Scientist: The starting design is an 88-residue minibinder against a DNA-binding protein from a Thermoprotei archaeon.

Target: MSSSNRELALAYLEDAEYAFEEAMRAYKRRLFHRTIRRAQECVELSLKALLRLYGVEYPRTHEVSSSLMLIKDRLPEWLRQRLNYIVETSIKLSLQRAPSFYGDEMRRIPAKRLFNEKDATDALKRARIVLELVKKLIEEWSQVPS

Starting design: MDELEDFLDRVSRFVSSPDAARSKFSFLRRYESTILDVLSKLMKGDNVEIVALYPDLIYQLSQGDFDRDEIRRLIRRLRRASRRYRRR

Structure prediction before any mutation:
């Protein structure tokens, strides 16, 4: 069962890496709303990989910080120390997800004009950090005493 | 946890507005730093219930389906949990 959890986690992580690569491609084309969209997807999939690794059920949502907080005492200390950053990142990018698709309908601003390069740069930085933390966790998983 | 209660009051007033569903993304962008500041302070505390409920509230506010009743229910739960925590 734990090797099955690790296999599922690796599948989510692979998809998270593809999403990050998509975010970088969108950034190079100065499509910052698409950059943020894919960066959010990267963080979402990374955290779902983490939850799968721990065998934790989570709702089918784009933001899973509640599930992550419930298992914080099961996380290794080096990851617990970064938990504030991870949760903050997940919430911040989740807040940007819907506007990255639909813009601001009330103000009639399309998604393409709603986000700037600074927003996209921040999203990429955050997504890379979360992705690398989860990659490290999965890499070290075989070293965790059962 | 005065900052949480102040923010909950702001959200409560916002969701009562007739334009809330159409203006929710503008609201969330305007108060993004406040949302994250409150989160940071909550995570420094030791109340697991509040730290789990607060992200659920923010998620519900950010959804395309704008469920005022669920948002109000989460606000009530957060207020109740906050009062219990302060009495400890």
């Amino acid at each position: 069962m734990s090797s099955s959890n690790r296999e599922l986690a690796l599948a989510y992580l692979e998809d998270a890496e593809y999403a990050f690569e998509e975010a970088m491609r969108a950034y190079k084309r100065r499509l910052f709303h698409r950059t943020i969209r894919r960066a959010q997807e990267c963080v979402e999939l990374s955290l779902k990989a983490l939850l799968r690794l721990y065998g934790v059920e989570y709702p089918r949502t784009h933001e899973v910080s509640s599930s992550l907080m419930l298992i914080k005492d099961r996380l290794p200390e080096w990851l617990r120390q970064r938990l504030n950053y991870i949760v903050e990142t997940s919430i911040k990018l989740s807040l940007q997800r819907a506007p990255s698709f639909y813009g601001d309908e009330m103000r009639r601003i399309p998604a393409k004009r709603l986000f700037n390069e600074k927003d996209a740069t921040d999203a990429l930085k955050r997504a890379r950090i979360v992705l690398e933390l989860v990659k490290k966790l999965i890499e070290e998983w075989s070293q965790v005493p059962s | 946890m005065d900052e949480l209660e102040d923010f909950l009051d702001r959200v409560s007033r916002f969701v009562s507005s007739p334009d809330a569903a159409r203006s929710k993304f503008s609201f969330l962008r305007r108060y993004e730093s406040t949302i994250l500041d409150v989160l940071s302070k909550l995570m420094k505390g030791d109340n697991v219930e509040i730290v789990a409920l607060y992200p659920d509230l923010i998620y519900q506010l950010s959804q395309g389906d704008f469920d005022r009743d669920e948002i109000r229910r989460l606000i009530r739960r957060l207020r109740r949990a906050s009062r219990r925590y302060r009495r400890r």

How does it sit?

Colleague: Every structure and outcome here is computed; nothing is measured. The binder's second and third helices form the interface. Its L28, I35 and I58 gather around target L95, L39 lies against target V87, E88 and I91, and R29 reaches a target loop at L114.

Scientist: Tell me what the first step, R29L/V51T, does to affinity.

Colleague: It lowers predicted affinity sharply. Binder R29 hydrogen-bonds to the target's L114 backbone, and V51 rests on target M69. Leucine's side chain cannot make that bond, and threonine is more polar than valine, but the variant has no reliable pose to check either explanation against.

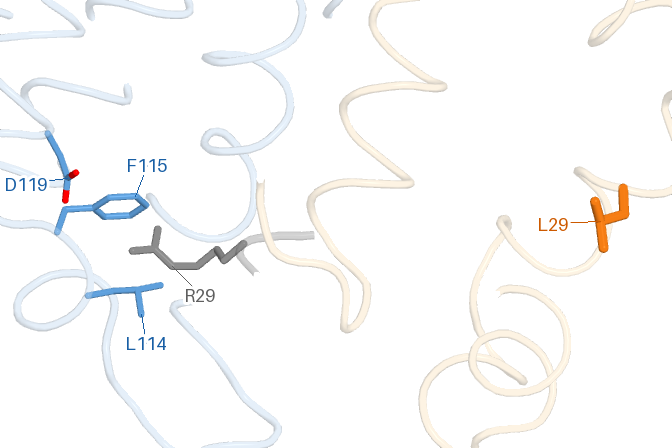
R29L overlaid on the earlier pose near target L114, F115 and D119, with the old side chain gray, the new orange and target residues blue. In every panel, a dashed line is a polar contact in that particular model; the text counts only contacts that most of the models share.

Scientist: Could L39F/V51I boost binding?

Colleague: No, it is predicted to reduce binding greatly. Binder F39 keeps target V87 and I91 but loses E88, while I51 still meets target M69. Binder M43 and P55 also lose contacts, suggesting the extra bulk fits poorly.

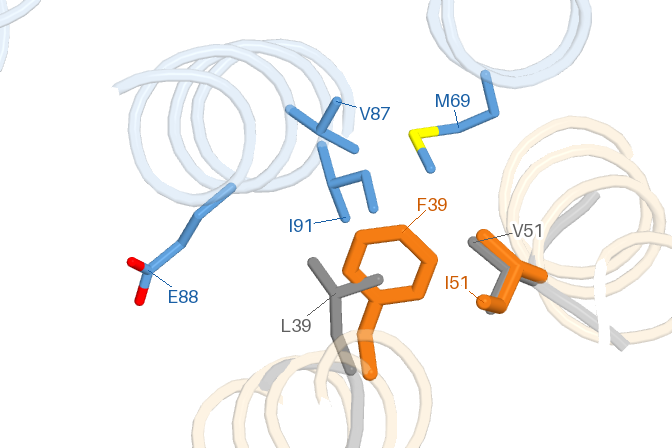
L39F/V51I with target M69, V87, E88 and I91.

Scientist: Will the target be bound less tightly after R29Y/E32S/G64E?

Colleague: Yes, less tightly in the prediction. Binder Y29 touches target L114 without the hydrogen bond, the short S32 gives up a salt bridge to target K92, and E64 only grazes target Y102. New contacts elsewhere apparently don't compensate.

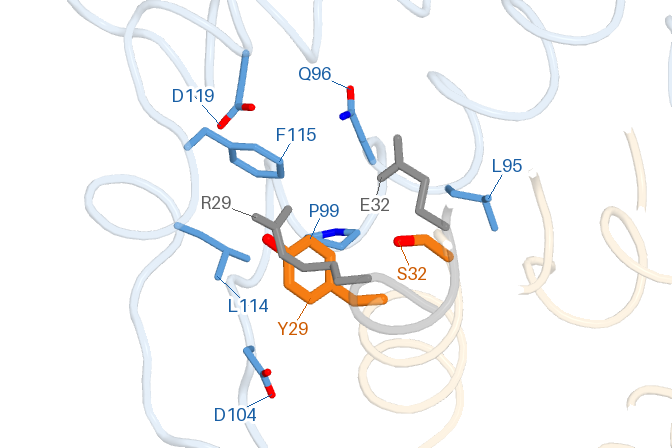
R29Y/E32S near target L95, Q96, L114 and F115.

Scientist: Could M43Q/Y59Q/S62Q give the binder a tighter hold?

Colleague: Yes, a tighter predicted hold, making this the running best. Binder Q43 trades hydrophobic packing for a hydrogen bond to the target's N84 backbone. Q59 keeps target T61 but drops E63. Q62 reaches further than serine, bonding to target S94 and leaning on L95. Binder E32 also switches from target K92 to Q96. The new bonds may help, though no swap can be credited alone.

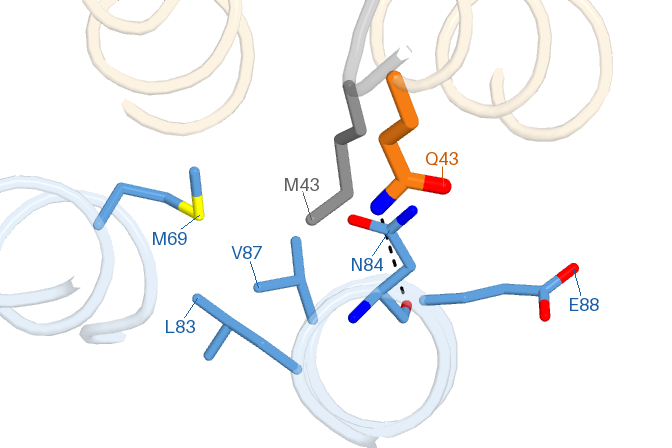
M43Q with target M69, L83, N84, V87 and E88.

Scientist: On that design, what does L28Q/Q62S do to affinity?

Colleague: It lowers computed affinity a lot. Binder S62 loses the bond to target S94, and Q28 puts a polar amide against target L95. Both plausibly weaken the grip around that leucine.

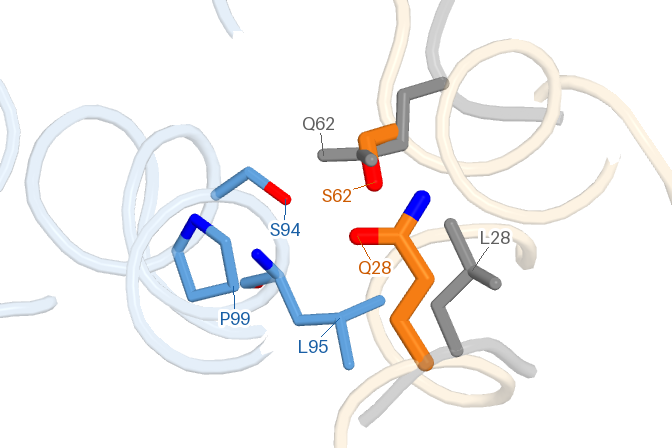
L28Q/Q62S with target S94, L95 and P99.

Scientist: Could R29H/Q43V strengthen binding?

Colleague: No, it is expected to weaken it. Binder H29 and V43 still touch target L114 and N84 respectively, but both hydrogen bonds to the target's backbone disappear. Histidine is shorter than arginine, and valine has no polar side-chain group.

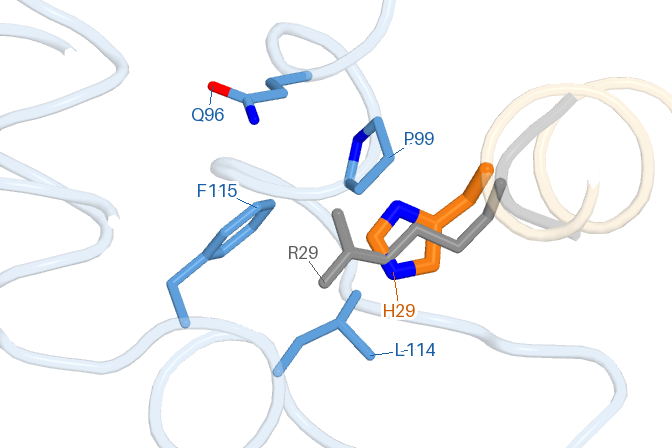
R29H with target Q96, P99, L114 and F115.

Scientist: Will binding be looser after R22L/E32K?

Colleague: Yes, it is predicted to be looser. Binder L22 barely reaches target M106, where arginine packed. K32 loses the bond to target Q96 and brings positive charge near target K92, which may be unfavorable.

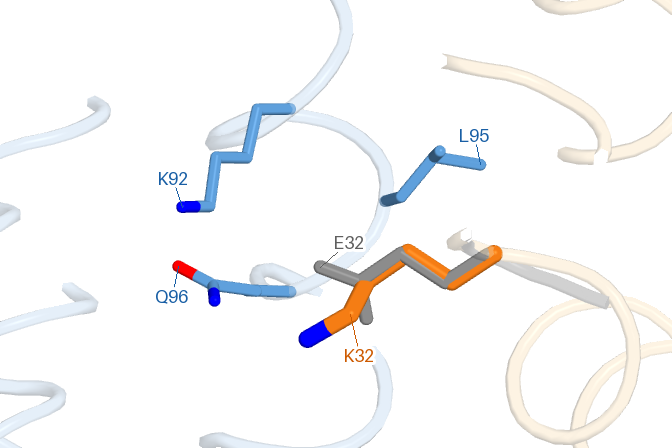
E32K with target K92, L95 and Q96.

Scientist: Could L36Y/D56W tighten the hold?

Colleague: No, the modelled hold is far looser. Binder Y36 keeps target K92 and adds L95, but W56 exchanges a hydrogen bond with target S66 for contact with target P59. Binder R29, E32 and L39 lose contacts too, so the large rings may disturb the fit.

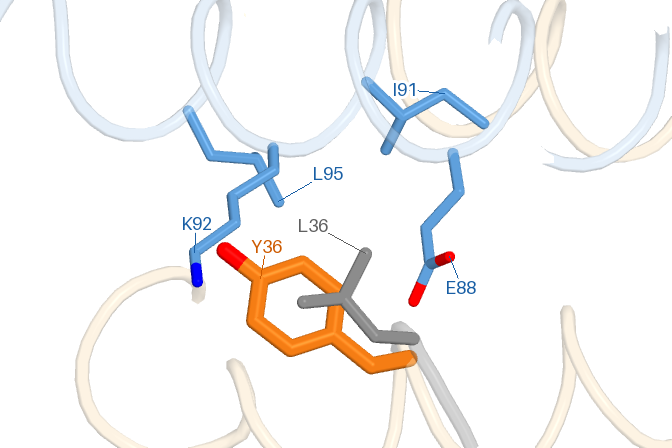
L36Y with target E88, I91, K92 and L95.

Scientist: Tell me what Q43M/A52K does to affinity.

Colleague: It leaves predicted affinity about unchanged, and the running best stays. Binder M43 loses the bond to target N84 but packs against it and V87. K52 reaches target S66 and L70, which alanine only brushed. Added packing may offset the lost bond.

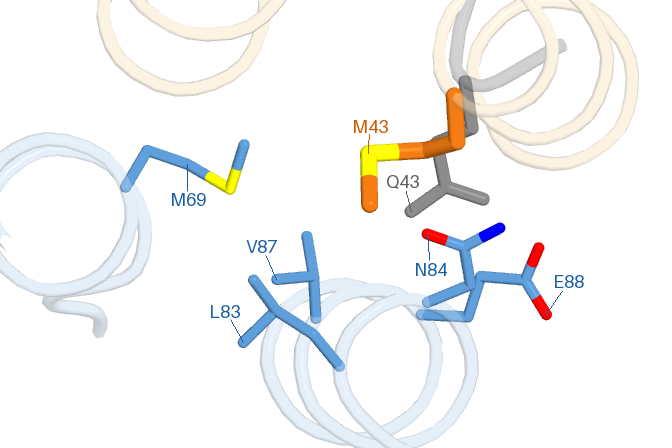
Q43M with target M69, L83, N84, V87 and E88.

Scientist: Could L36Q/I58A improve binding?

Colleague: No, it cuts computed binding drastically. Binder L36 lies against target K92, and I58 against target L95. Making one polar and the other small probably strips away hydrophobic support, though the new pose is too uncertain to tell.

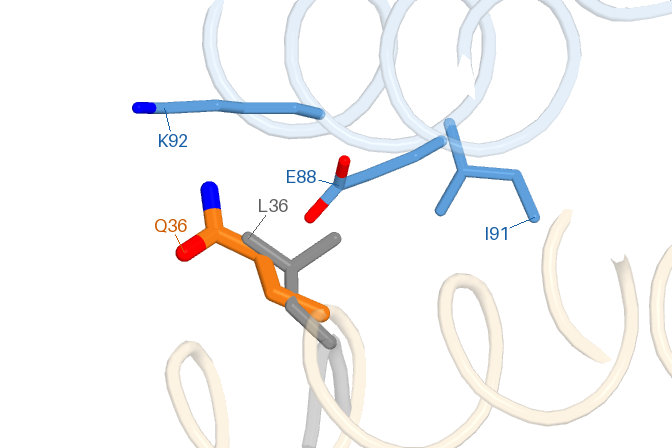
L36Q overlaid on the earlier pose near target E88, I91 and K92.

Scientist: Will the target be held less tightly after E32H/A52Y?

Colleague: Yes, much less tightly by prediction. Binder H32 rests on target L95 instead of bonding to Q96, while Y52, for all its size, only skims target M69 and L70. Binder S23, R29 and L39 also shed contacts.

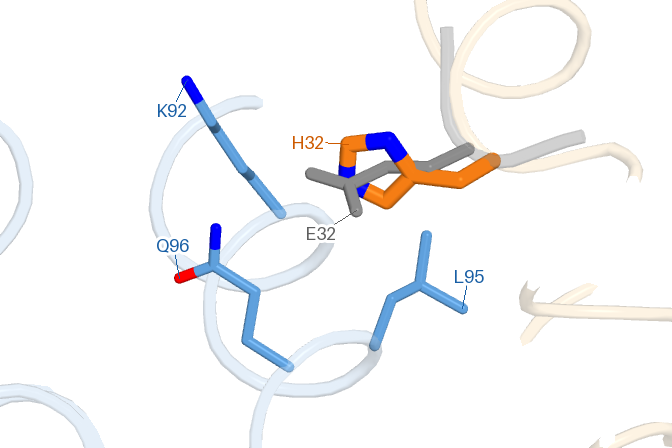
E32H with target K92, L95 and Q96.

Scientist: Could F25Y/I35M give a firmer grip?

Colleague: No, a looser one is expected. Binder Y25 still meets target A98, and M35 still meets target L95. Only binder S23's contact with target M106 goes, so the contacts explain little.

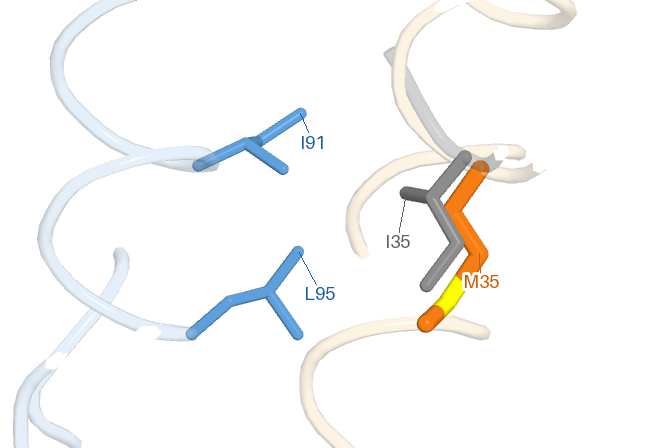
I35M with target I91 and L95.

Scientist: What does R29Y/L36E/Q63A do to affinity?

Colleague: Predicted affinity falls steeply. Here binder Y29 keeps the bond to the target's L114 backbone, E36 gains a salt bridge with target K92, and A63 loses just a faint touch on target T61. But binder I58 and Q62 both leave target L95, which may cost more than the salt bridge earns.

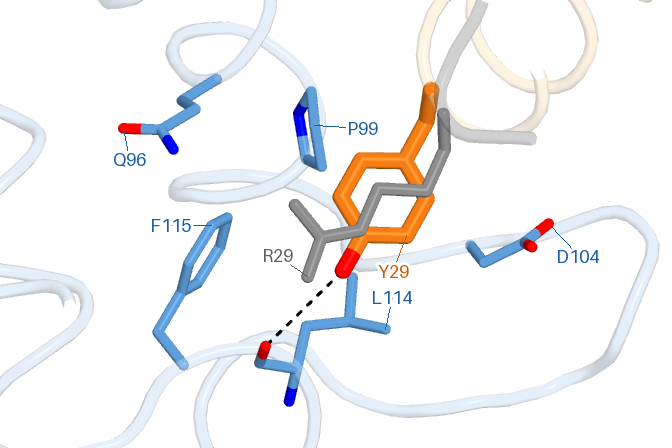
R29Y with target Q96, P99, D104, L114 and F115.

Scientist: Could E32K/L39N boost binding?

Colleague: No, predicted binding drops severely. Binder K32 again loses target Q96. The polar N39 keeps target I91 but abandons V87 and E88, probably covering that patch poorly. Binder Q43's hydrogen bond goes too, although R29 gains a salt bridge with target D104.

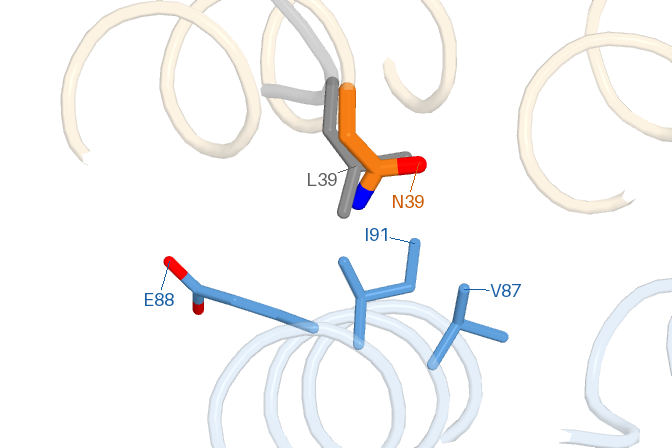
L39N with target V87, E88 and I91.

Scientist: Will the target be bound less tightly after S23L/Q43H?

Colleague: Yes, less tightly as modelled. Binder L23 touches target M106, as serine did. H43 replaces the bond to the target's N84 backbone with one to E88 and packs more widely. The contacts don't clearly explain the decline.

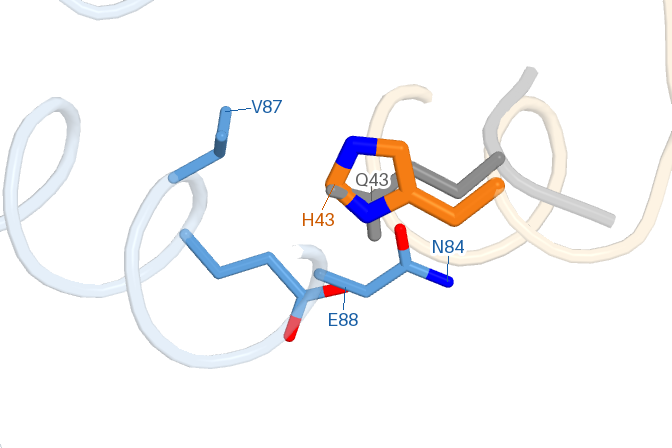
Q43H with target N84, V87 and E88.

Scientist: Could S40R/D46G give the binder a tighter hold?

Colleague: Yes, a tighter predicted hold, and this becomes the running best. Binder S40 had no stable contact, whereas the long, positive R40 forms a salt bridge with target E88, despite the like charge of target R126 nearby. Binder position 46, in a loop, makes no steady contact either way. The bridge is the likelier cause, but it isn't isolated.

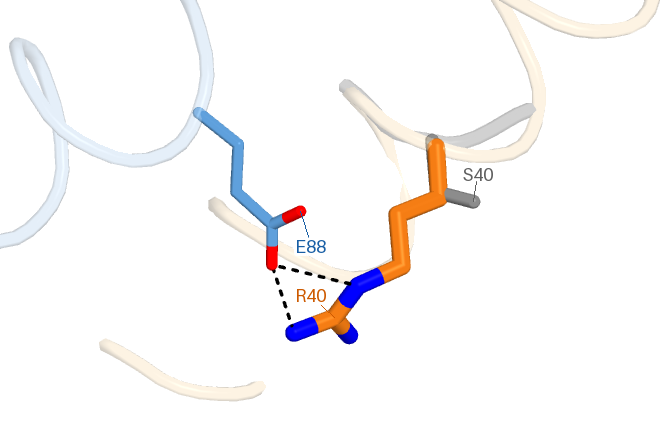
S40R with target E88.

Scientist: On top of that, tell me what V48D/P55A does to affinity.

Colleague: It raises predicted affinity, so both swaps are kept. Binder V48 only brushed target M69 and K72; D48 packs on both and pairs its negative charge with K72. A55 loosens proline's contact with target I91, while binder A52 settles against target S66 and M69. The salt bridge may help, and alanine may suit the helix better.

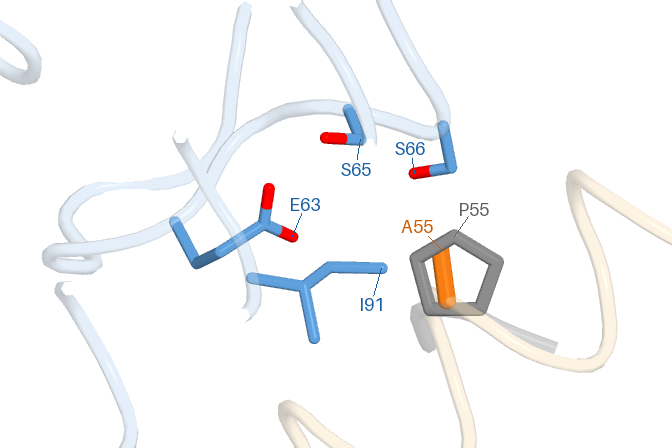
P55A with target E63, S65, S66 and I91.

Scientist: Which design is best overall?

Colleague: That one, carrying S40R/M43Q/D46G/V48D/P55A/Y59Q/S62Q. It is predicted to bind far better than the start, with a confidently modelled interface.

Final design: MDELEDFLDRVSRFVSSPDAARSKFSFLRRYESTILDVLRKLQKGGNDEIVALYADLIQQLQQGDFDRDEIRRLIRRLRRASRRYRRR

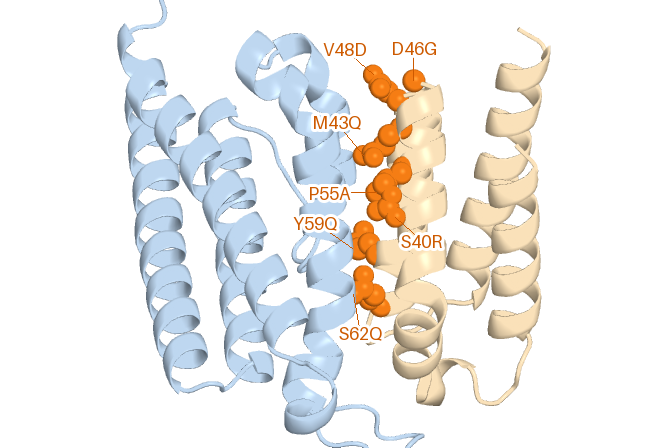
The final complex, target pale blue and binder pale orange, with side chains that differ from the start as orange spheres.

Scientist: What does this target want from a binder?

Colleague: The predictions favor a center of medium-sized hydrophobic side chains: binder L28, I35 and I58 around target L95, L36 against target K92, and L39 against target V87 and I91.

Around it they favor polar groups with the reach to meet a partner: binder R29 to the target's L114 backbone, E32 to Q96, D56 to S66 and Q62 to S94. Binder Q43 bonds to the target's N84 backbone, though methionine did about as well when paired with K52. At the edges, they favor opposite charges, with binder R40 facing target E88 and binder D48 facing target K72.

They disfavor polar or aromatic replacements for the binder's central leucines, shrinking I58, and replacing R29 or E32. Since swaps always came in groups, these preferences remain inferences about each position.